The target was the bacterial phosphocarrier protein HPr: MKEVKVKVVNPTGLHARPASLLVKEAAKYKSSITLTKNGKDYNAKSIMSVMAMGAAMGEELVLKVNGEDEDVAVTTIKNLIESFKD

The starting binder was a nanobody, numbered sequentially along its chain: EVQLLESGGGEVQPGGSLRLSCAASGFLIEDAFMSWYRQAPGKQREWVSIILGDDITEYAESVKGRFTISRDNAKNTLYLQMSSLRAEDTAVYYCARDDEERISPEGPSAQYWGQGTLVTVKP

Co-folded model of the target and the binder:
């Protein structure tokens, strides 16, 4: 299992379009991918979960990845979240 | 004005299939979060499935593997392909445009609703 911190950097946060892009990318991996906000876990492969998390600009999340492709998945998902622009 | 018109409901035997359609006007479905909901007799309306963005889909656990949501952006039409139907699938099915600001892990909340189409799965 890999666990890293990720910061939301875009003004609108992980809402609507960024959430859709995150879910689409996360679905490519076999590993489980979880984002933790304020001690609550959210499934990064579920649009309902990511939208419900509603992470705002400046929030720090814990990205947890567990599976056979976890090394690639953790790097790609962290970079994606930190690359969003509005 | 936003309008949603469902069609394709009817009576089927258990194990049967139906395809529901929802013609949308007043907005582009490709730009929206679109869902199907259903309301069984005496029950609260429940979320069934959602489609958004680059055809990202999600399903309620009770229908996963049996129902498929899709859309035709050129026709501005949303679909629900239902298979392996069961008596508990009997309900009025509603096409909806969801409120992108009001989504929870238990489901979205609709902003606009169609009038519904009745699906009856005979006992």
């Amino acid at each position: 299992m890999k666990e890293v911190k990720v910061k939301v950097v875009n003004p609108t946060g992980l809402h609507a379009r960024p959430a859709s892009l995150l879910v689409k990318e996360a679905a490519k991996y076999k590993s489980s991918i979880t984002l933790t906000k304020n001690g609550k876990d959210y499934n990064a492969k579920s649009i309902m979960s990511v939208m419900a998390m509603g992470a705002a600009m400046g929030e720090e999340l814990v990205l947890k990845v567990n599976g056979e492709d976890e090394d690639v998945a953790v790097t790609t998902i962290k970079n994606l979240i930190e690359s969003f622009k509005d | 004005e936003v309008q949603l018109l469902e069609s394709g409901g009817g009576e089927v035997q258990p194990g049967g299939s139906l395809r529901l359609s929802c013609a949308a006007s007043g907005f582009l479905i490709e730009d929206a979060f679109m869902s199907w909901y259903r309301q069984a007799p005496g029950k609260q309306r429940e979320w069934v499935s959602i489609i958004l963005g680059d055809d990202i889909t999600e399903y309620a656990e009770s229908v996963k593997g049996r129902f498929t949501i899709s859309r035709d952006n050129a026709k501005n039409t949303l679909y629900l392909q239902m298979s392996s139907l069961r008596a508990e699938d009997t309900a009025v099915y509603y096409c909806a445009r969801d409120d992108e600001e009001r989504i929870s892990p238990e489901g979205p909340s609709a902003q606009y609703w169609g009038q519904g189409t009745l699906v009856t799965v005979k006992p």

Every structure and binding outcome here came from a prediction, not a measurement.

In the first round, introducing E58D and G107H left the binder's predicted affinity about the same. Its Glu58, in CDR2, had hydrogen-bonded to HPr's Ser46 and the backbone of Ile47 and Met48. The shorter Asp kept most of this, missing the bond to Ile47. In CDR3, Gly107 had only grazed the target, and His found no lasting contact. The start remained the running best.

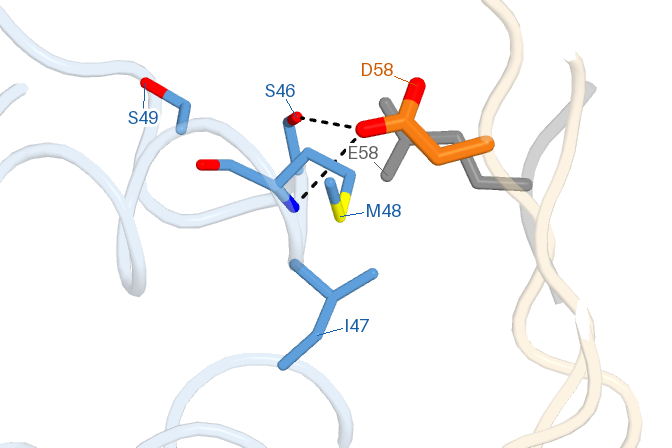
E58D beside HPr's Ser46, Ile47 and Met48, with the old side chain in gray, the new one in orange and target residues in blue. These views use one predicted model apiece and draw its polar contacts as dashes; some don't hold up in repeat predictions, and the text doesn't count them.

When D54S was made together with E58D, predicted binding went down. The binder's Asp54 had formed a salt bridge with HPr's Lys24, which Ser cannot do. The variant could not be placed reliably, but since E58D had just been tolerated, the charge lost at 54 was the likelier cause.

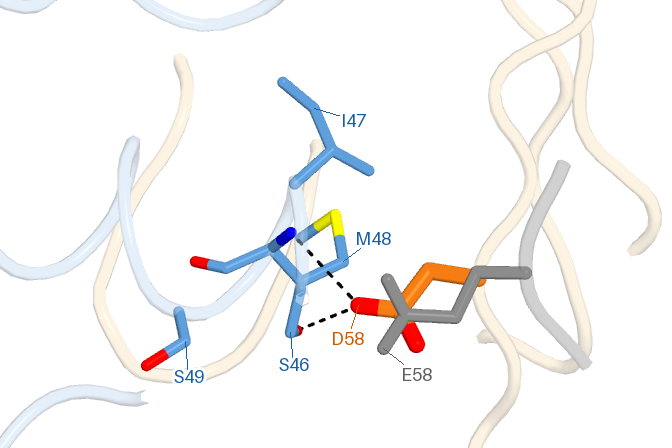
E58D with HPr's Ser46, Ile47, Met48 and Ser49.

The next pair, I56N and E58F, was predicted to be strongly affinity-reducing. It removed Ile56, which had rested against HPr's Lys24, and replaced the hydrogen-bonding Glu58 with an aromatic ring. No dependable complex emerged to show which change mattered more.

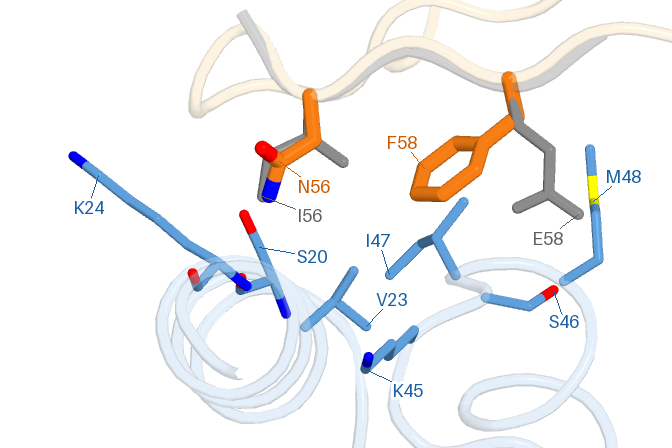
E58F and I56N laid onto the earlier design's pose, near HPr's Lys24, Ser46, Ile47 and Met48.

The I103V and S104D variant performed on par with the running best in the prediction. The binder shifted, and its residue 103 left HPr's Met48 and Met51 for Gly54, while 104 stayed peripheral. Its Glu100 and Pro108 gained the target's Ala16 and Met51, respectively, as Pro105 lost Ala52. These trades apparently canceled, and neither swap was kept.

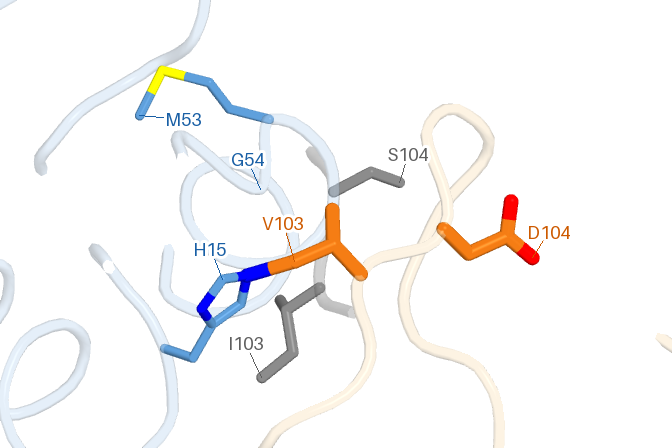
I103V and S104D near HPr's His15, Met53 and Gly54, with the old binder laid onto the new pose.

For I56V with E58M, the computed verdict was a badly impaired binder, with no trustworthy placement on HPr. Met is roughly as long as Glu but has no carboxylate, so lost hydrogen bonds were a plausible cause, although the round did not separate the swaps.

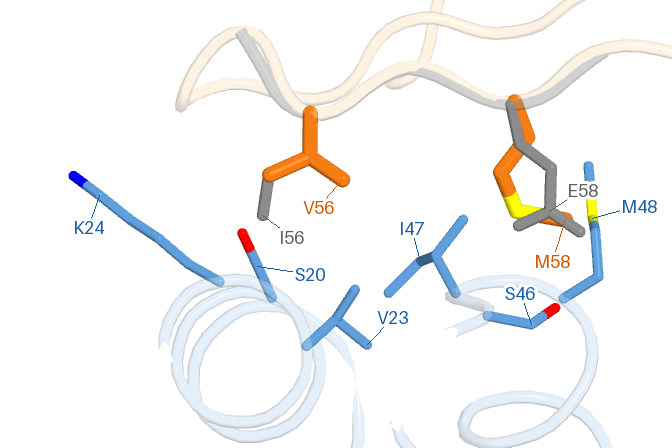
E58M and I56V laid onto the earlier design's pose, beside HPr's Val23, Lys24 and Ser46 to Met48.

Modeled next were E58R and E101D, which appeared to impair binding severely. The binding geometry was left uncertain. The binder's Glu101 had made no stable contact, so suspicion fell on Arg58, a hydrogen-bond donor placed where the target's backbone seemed to need an acceptor.

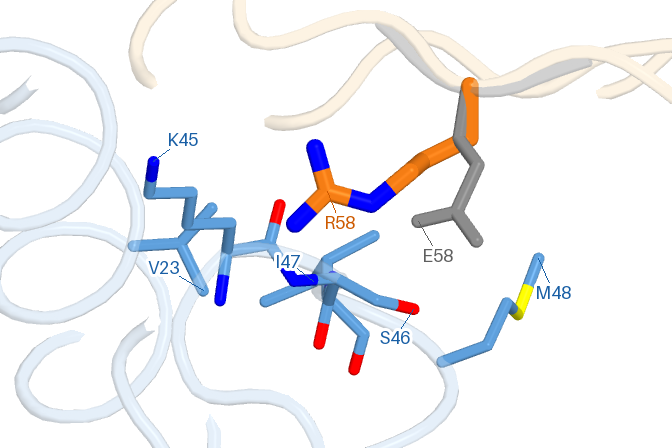
E58R laid onto the earlier design's pose, near HPr's Lys45, Ser46, Ile47 and Met48.

Introducing L52T into the binder raised its predicted affinity greatly. Leu52, in CDR2, had leaned on HPr's Ile47. Thr kept that contact and also hydrogen-bonded to the target's Ser20, on a helix. Nearby, the binder's Phe33 gained contact with Ser20 and Ile47, and its Asp54 switched salt-bridge partners from Lys24 to Arg17, although CDR3 lost some packing. A small polar side chain seemed to suit Ser20 while making room for its neighbors. This became the running best.

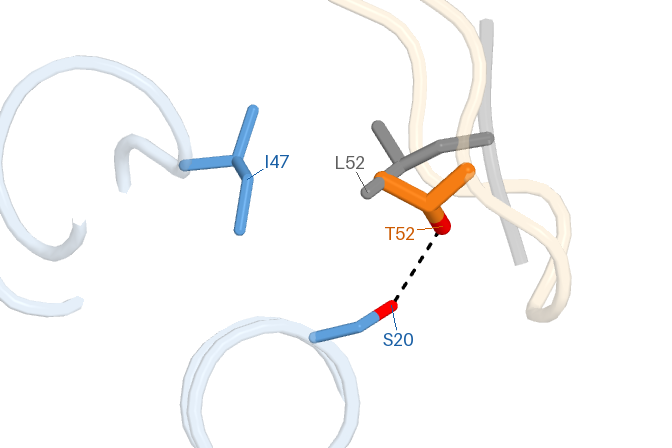
L52T with HPr's Ser20 and Ile47.

With D54E and I103V added, predicted binding went up. The longer Glu54 preserved the salt bridge to HPr's Arg17 and the hydrogen bond to Ser20, and also reached Leu21. The binder's Val103 stayed against the target's Met51 and picked up Ala52. Either gain could have helped, and both swaps were carried forward.

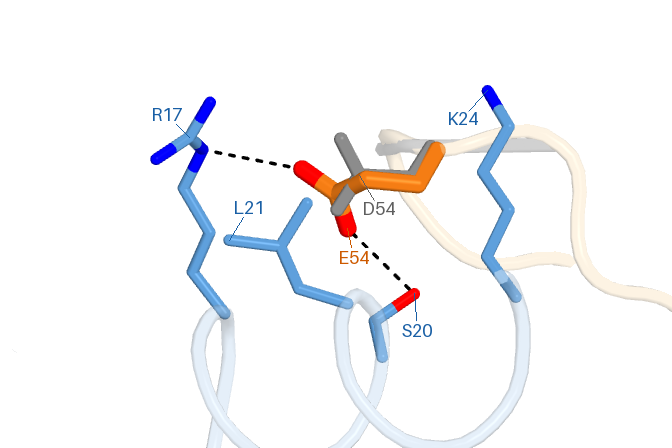
D54E among HPr's Arg17, Ser20, Leu21 and Lys24.

The combination of T52V and E101D was computed to be sharply affinity-reducing. Val has nearly the shape of Thr but no hydroxyl, and it lost the hydrogen bond to HPr's Ser20, merely brushing that residue and Ile47. Neighboring binder residues lost packing too. Position 101 only skimmed the target's His15 before and after, which pointed to the missing hydroxyl.

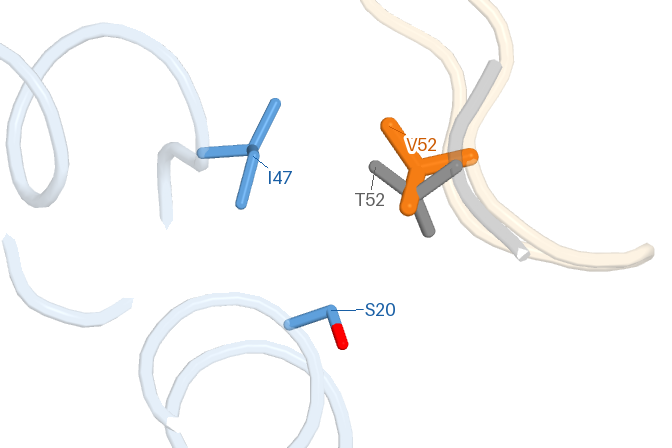
T52V beside HPr's Ser20 and Ile47.

Against the target, the F33W and I56V variant was predicted to perform better than the running best. Trp33, in CDR1, covered the same HPr residues as Phe: Ala16, Ser20, Ile47 and Met51. Val56 likewise retained the target's Val23, Lys24 and Ile47. HPr's Met48 now met the binder's Val103 and Pro105 instead of Ile50 and Pro108. The larger ring may have filled its patch more fully, but neither swap was tested alone. Both were kept.

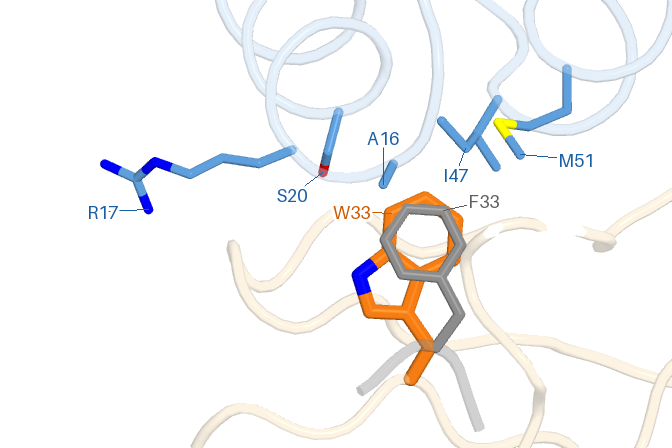
F33W with HPr's Ala16, Arg17, Ser20, Ile47 and Met51.

For W33V with R102M, the verdict was a weaker predicted binder. Val33 gave up the broad coverage of Trp and scarcely reached HPr's Ala16. The binder's Arg102 had only a glancing contact with the target's Met51 to lose, so the missing ring was the more probable explanation.

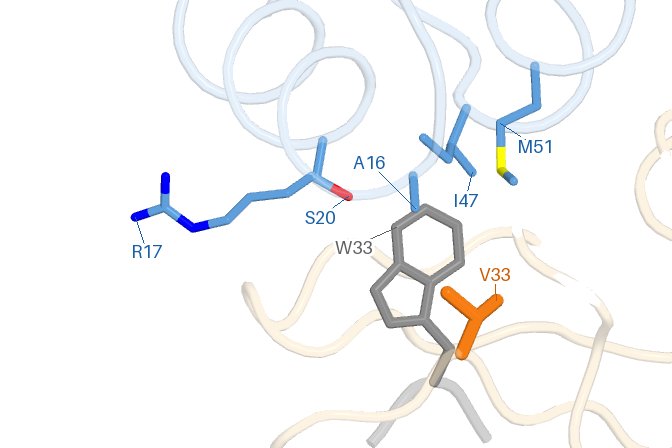
W33V with HPr's Ala16, Arg17, Ser20, Ile47 and Met51.

E58H was modeled on its own, and it appeared to impair binding. His still lay against HPr's Ile47 and Met48, but the hydrogen bonds to their backbone and to Ser46 were gone. Backbone NH groups at the start of a helix are natural partners for a carboxylate, which could explain why Asp had been tolerated here and His was not.

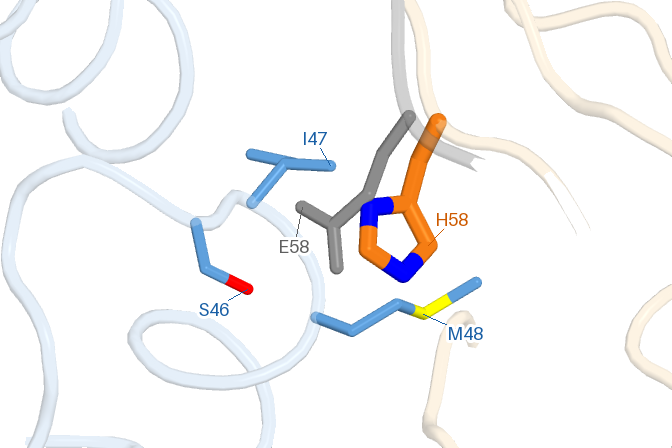
E58H next to HPr's Ser46, Ile47 and Met48.

Introducing T52V and V103T lowered predicted affinity steeply. Binder position 52 again lost its hydrogen bond to HPr's Ser20, and this time so did Glu54. The more polar Thr103 held the target's Met51 but let go of Met48. Both swaps may have contributed, though the earlier Val52 variant suggested a shared cause.

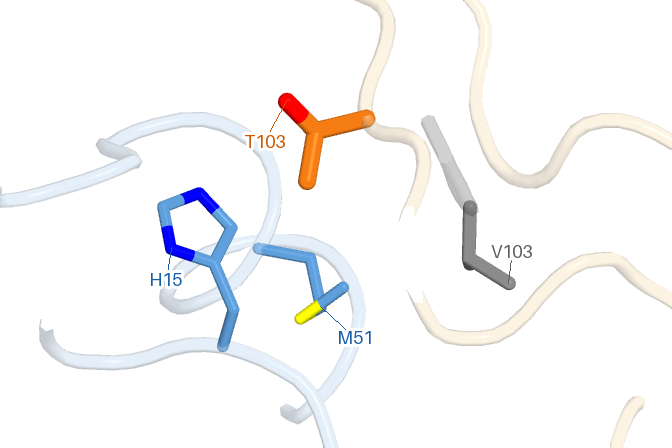
V103T near HPr's His15 and Met51, with the old binder laid onto the new pose.

When I50N and R102V were made, predicted binding fell a long way. Neither binder position had more than a faint contact with HPr before or after. The binder's Pro105 came away from the target's Met48 and Ala52, but other packing was gained, and the contacts did not explain so large a drop.

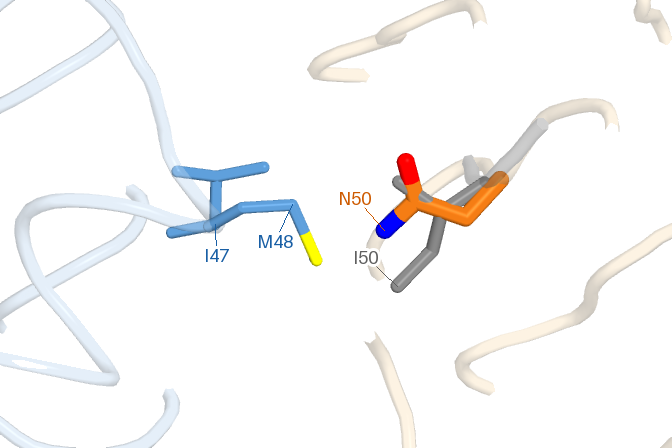
I50N beside HPr's Ile47 and Met48.

The single swap T52Q was predicted to be strongly affinity-reducing. Gln still hydrogen-bonded to HPr's Ser20, so that bond alone was not enough. The binder's Trp33 lost contact with Ser20, while Glu54 lost its hydrogen bond there and its packing against Arg17, despite gaining a salt bridge to the target's Lys24. The longer side chain probably crowded its neighbors out.

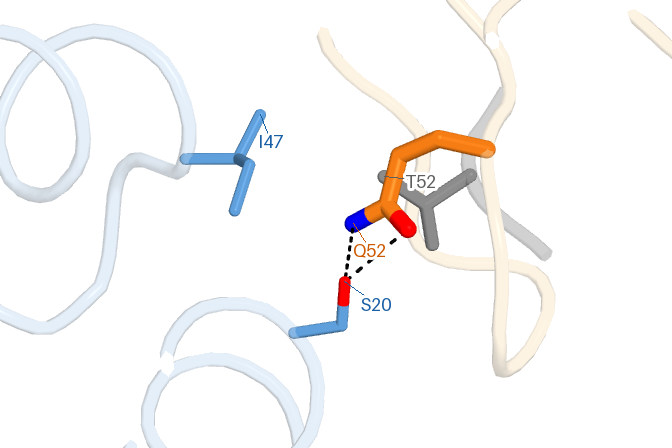
T52Q with HPr's Ser20 and Ile47.

The E54T and V56F variant performed far worse than the running best in the prediction. Thr54 kept hydrogen bonds with HPr's Ser20 and Lys24 but lost the salt bridge and packing with Arg17. Phe56 touched the same target residues as Val despite its bulk. The lost charge echoed the D54S round, though a poor fit at 56 could also have mattered.

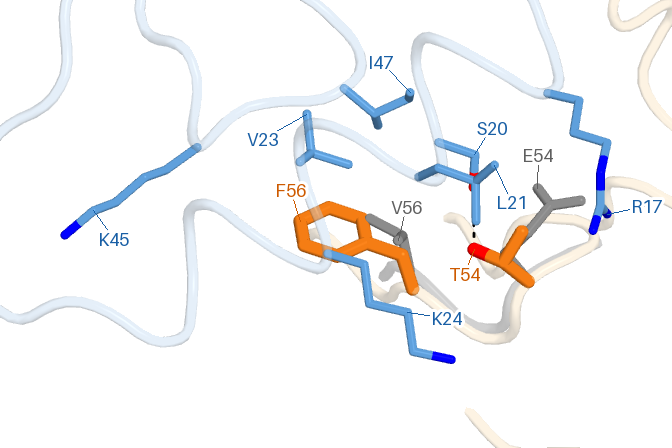
E54T and V56F among HPr's Arg17, Ser20, Leu21, Val23, Lys24 and Ile47.

For I50Y with V56T, the computed verdict was a much poorer binder. Tyr50 reached HPr's Met48, and Thr56 hydrogen-bonded to the target's Ser20 while leaving Lys24 and Ile47. Meanwhile, the binder's Trp33 lost HPr's Met51, and Glu58 lost its bond to the Met48 backbone. The new contacts seemed to come at the expense of more valuable ones.

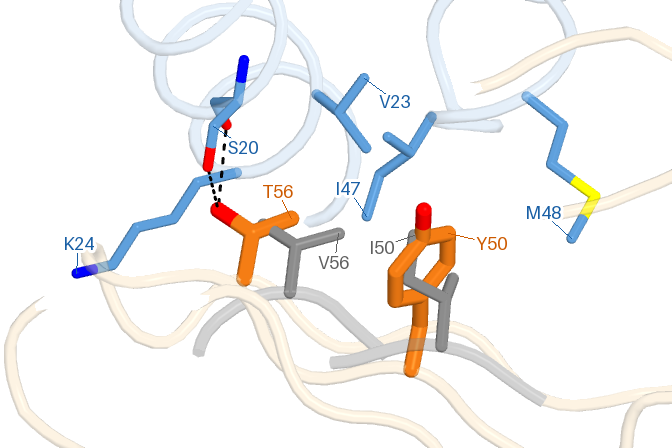
V56T and I50Y with HPr's Ser20, Val23, Lys24, Ile47 and Met48.

When E100K was modeled, it appeared to leave binding essentially unaffected. Lys rested against HPr's Ala16 just as Glu had, suggesting that charge mattered little at this CDR3 position. The swap was not kept.

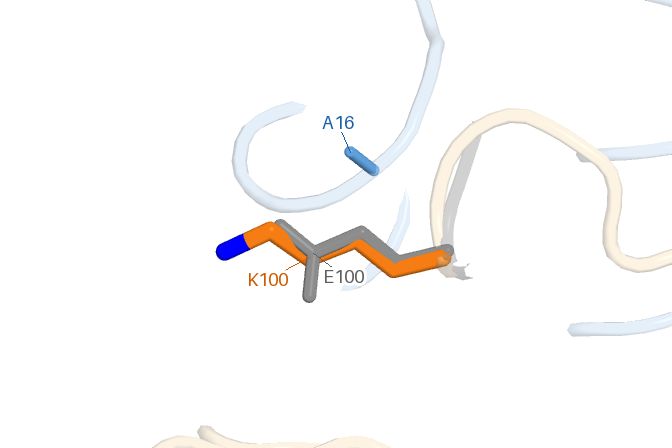
E100K beside HPr's Ala16.

Introducing T52Y cut predicted affinity drastically, and no reliable binding arrangement was found. Tyr has a hydroxyl, but at the end of a large ring that probably could not fit where Thr had bonded to HPr's Ser20.

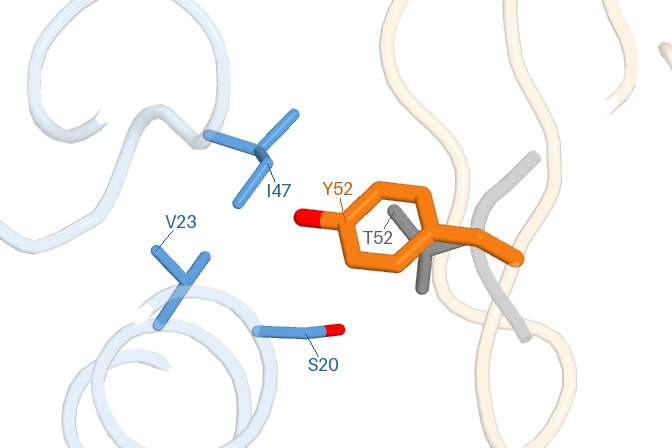
T52Y laid onto the earlier design's pose, near HPr's Ser20, Val23 and Ile47.

The best design overall carried F33W, L52T, D54E, I56V and I103V, and was predicted to bind far better than the start, with a confidently modeled interface: EVQLLESGGGEVQPGGSLRLSCAASGFLIEDAWMSWYRQAPGKQREWVSIITGEDVTEYAESVKGRFTISRDNAKNTLYLQMSSLRAEDTAVYYCARDDEERVSPEGPSAQYWGQGTLVTVKP

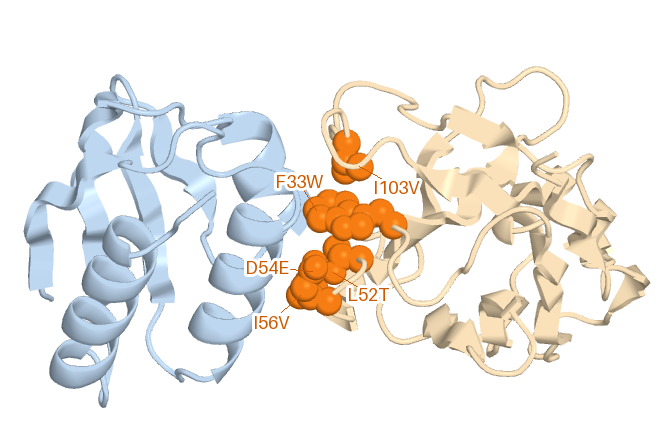
The whole final complex, with HPr in pale blue, the binder in pale orange and the side chains that differ from the start as orange spheres.

Against HPr, the predictions favored well-placed polar groups in the binder's CDR2. Position 52 did best with Thr, small and able to hydrogen-bond to the target's Ser20, and this was the only gain traced to a single swap. Position 58 called for an acid facing HPr's Ser46 and the backbone just beyond it. Position 54 also appeared to want an acid, with Glu pairing with the target's Arg17.

Around these, the predictions favored nonpolar packing: a large aromatic at binder position 33 over HPr's Ala16, Ser20, Ile47 and Met51, a compact side chain at 56 against Val23, Lys24 and Ile47, and another at 103 against Met48 and Met51. These preferences came from paired swaps and were less certain, as was the case for leaving the binder's Ile50 alone. The changes to avoid were adding bulk or removing the hydroxyl at 52, giving up the acid at 54 or 58, and shrinking the ring at 33 to a small side chain.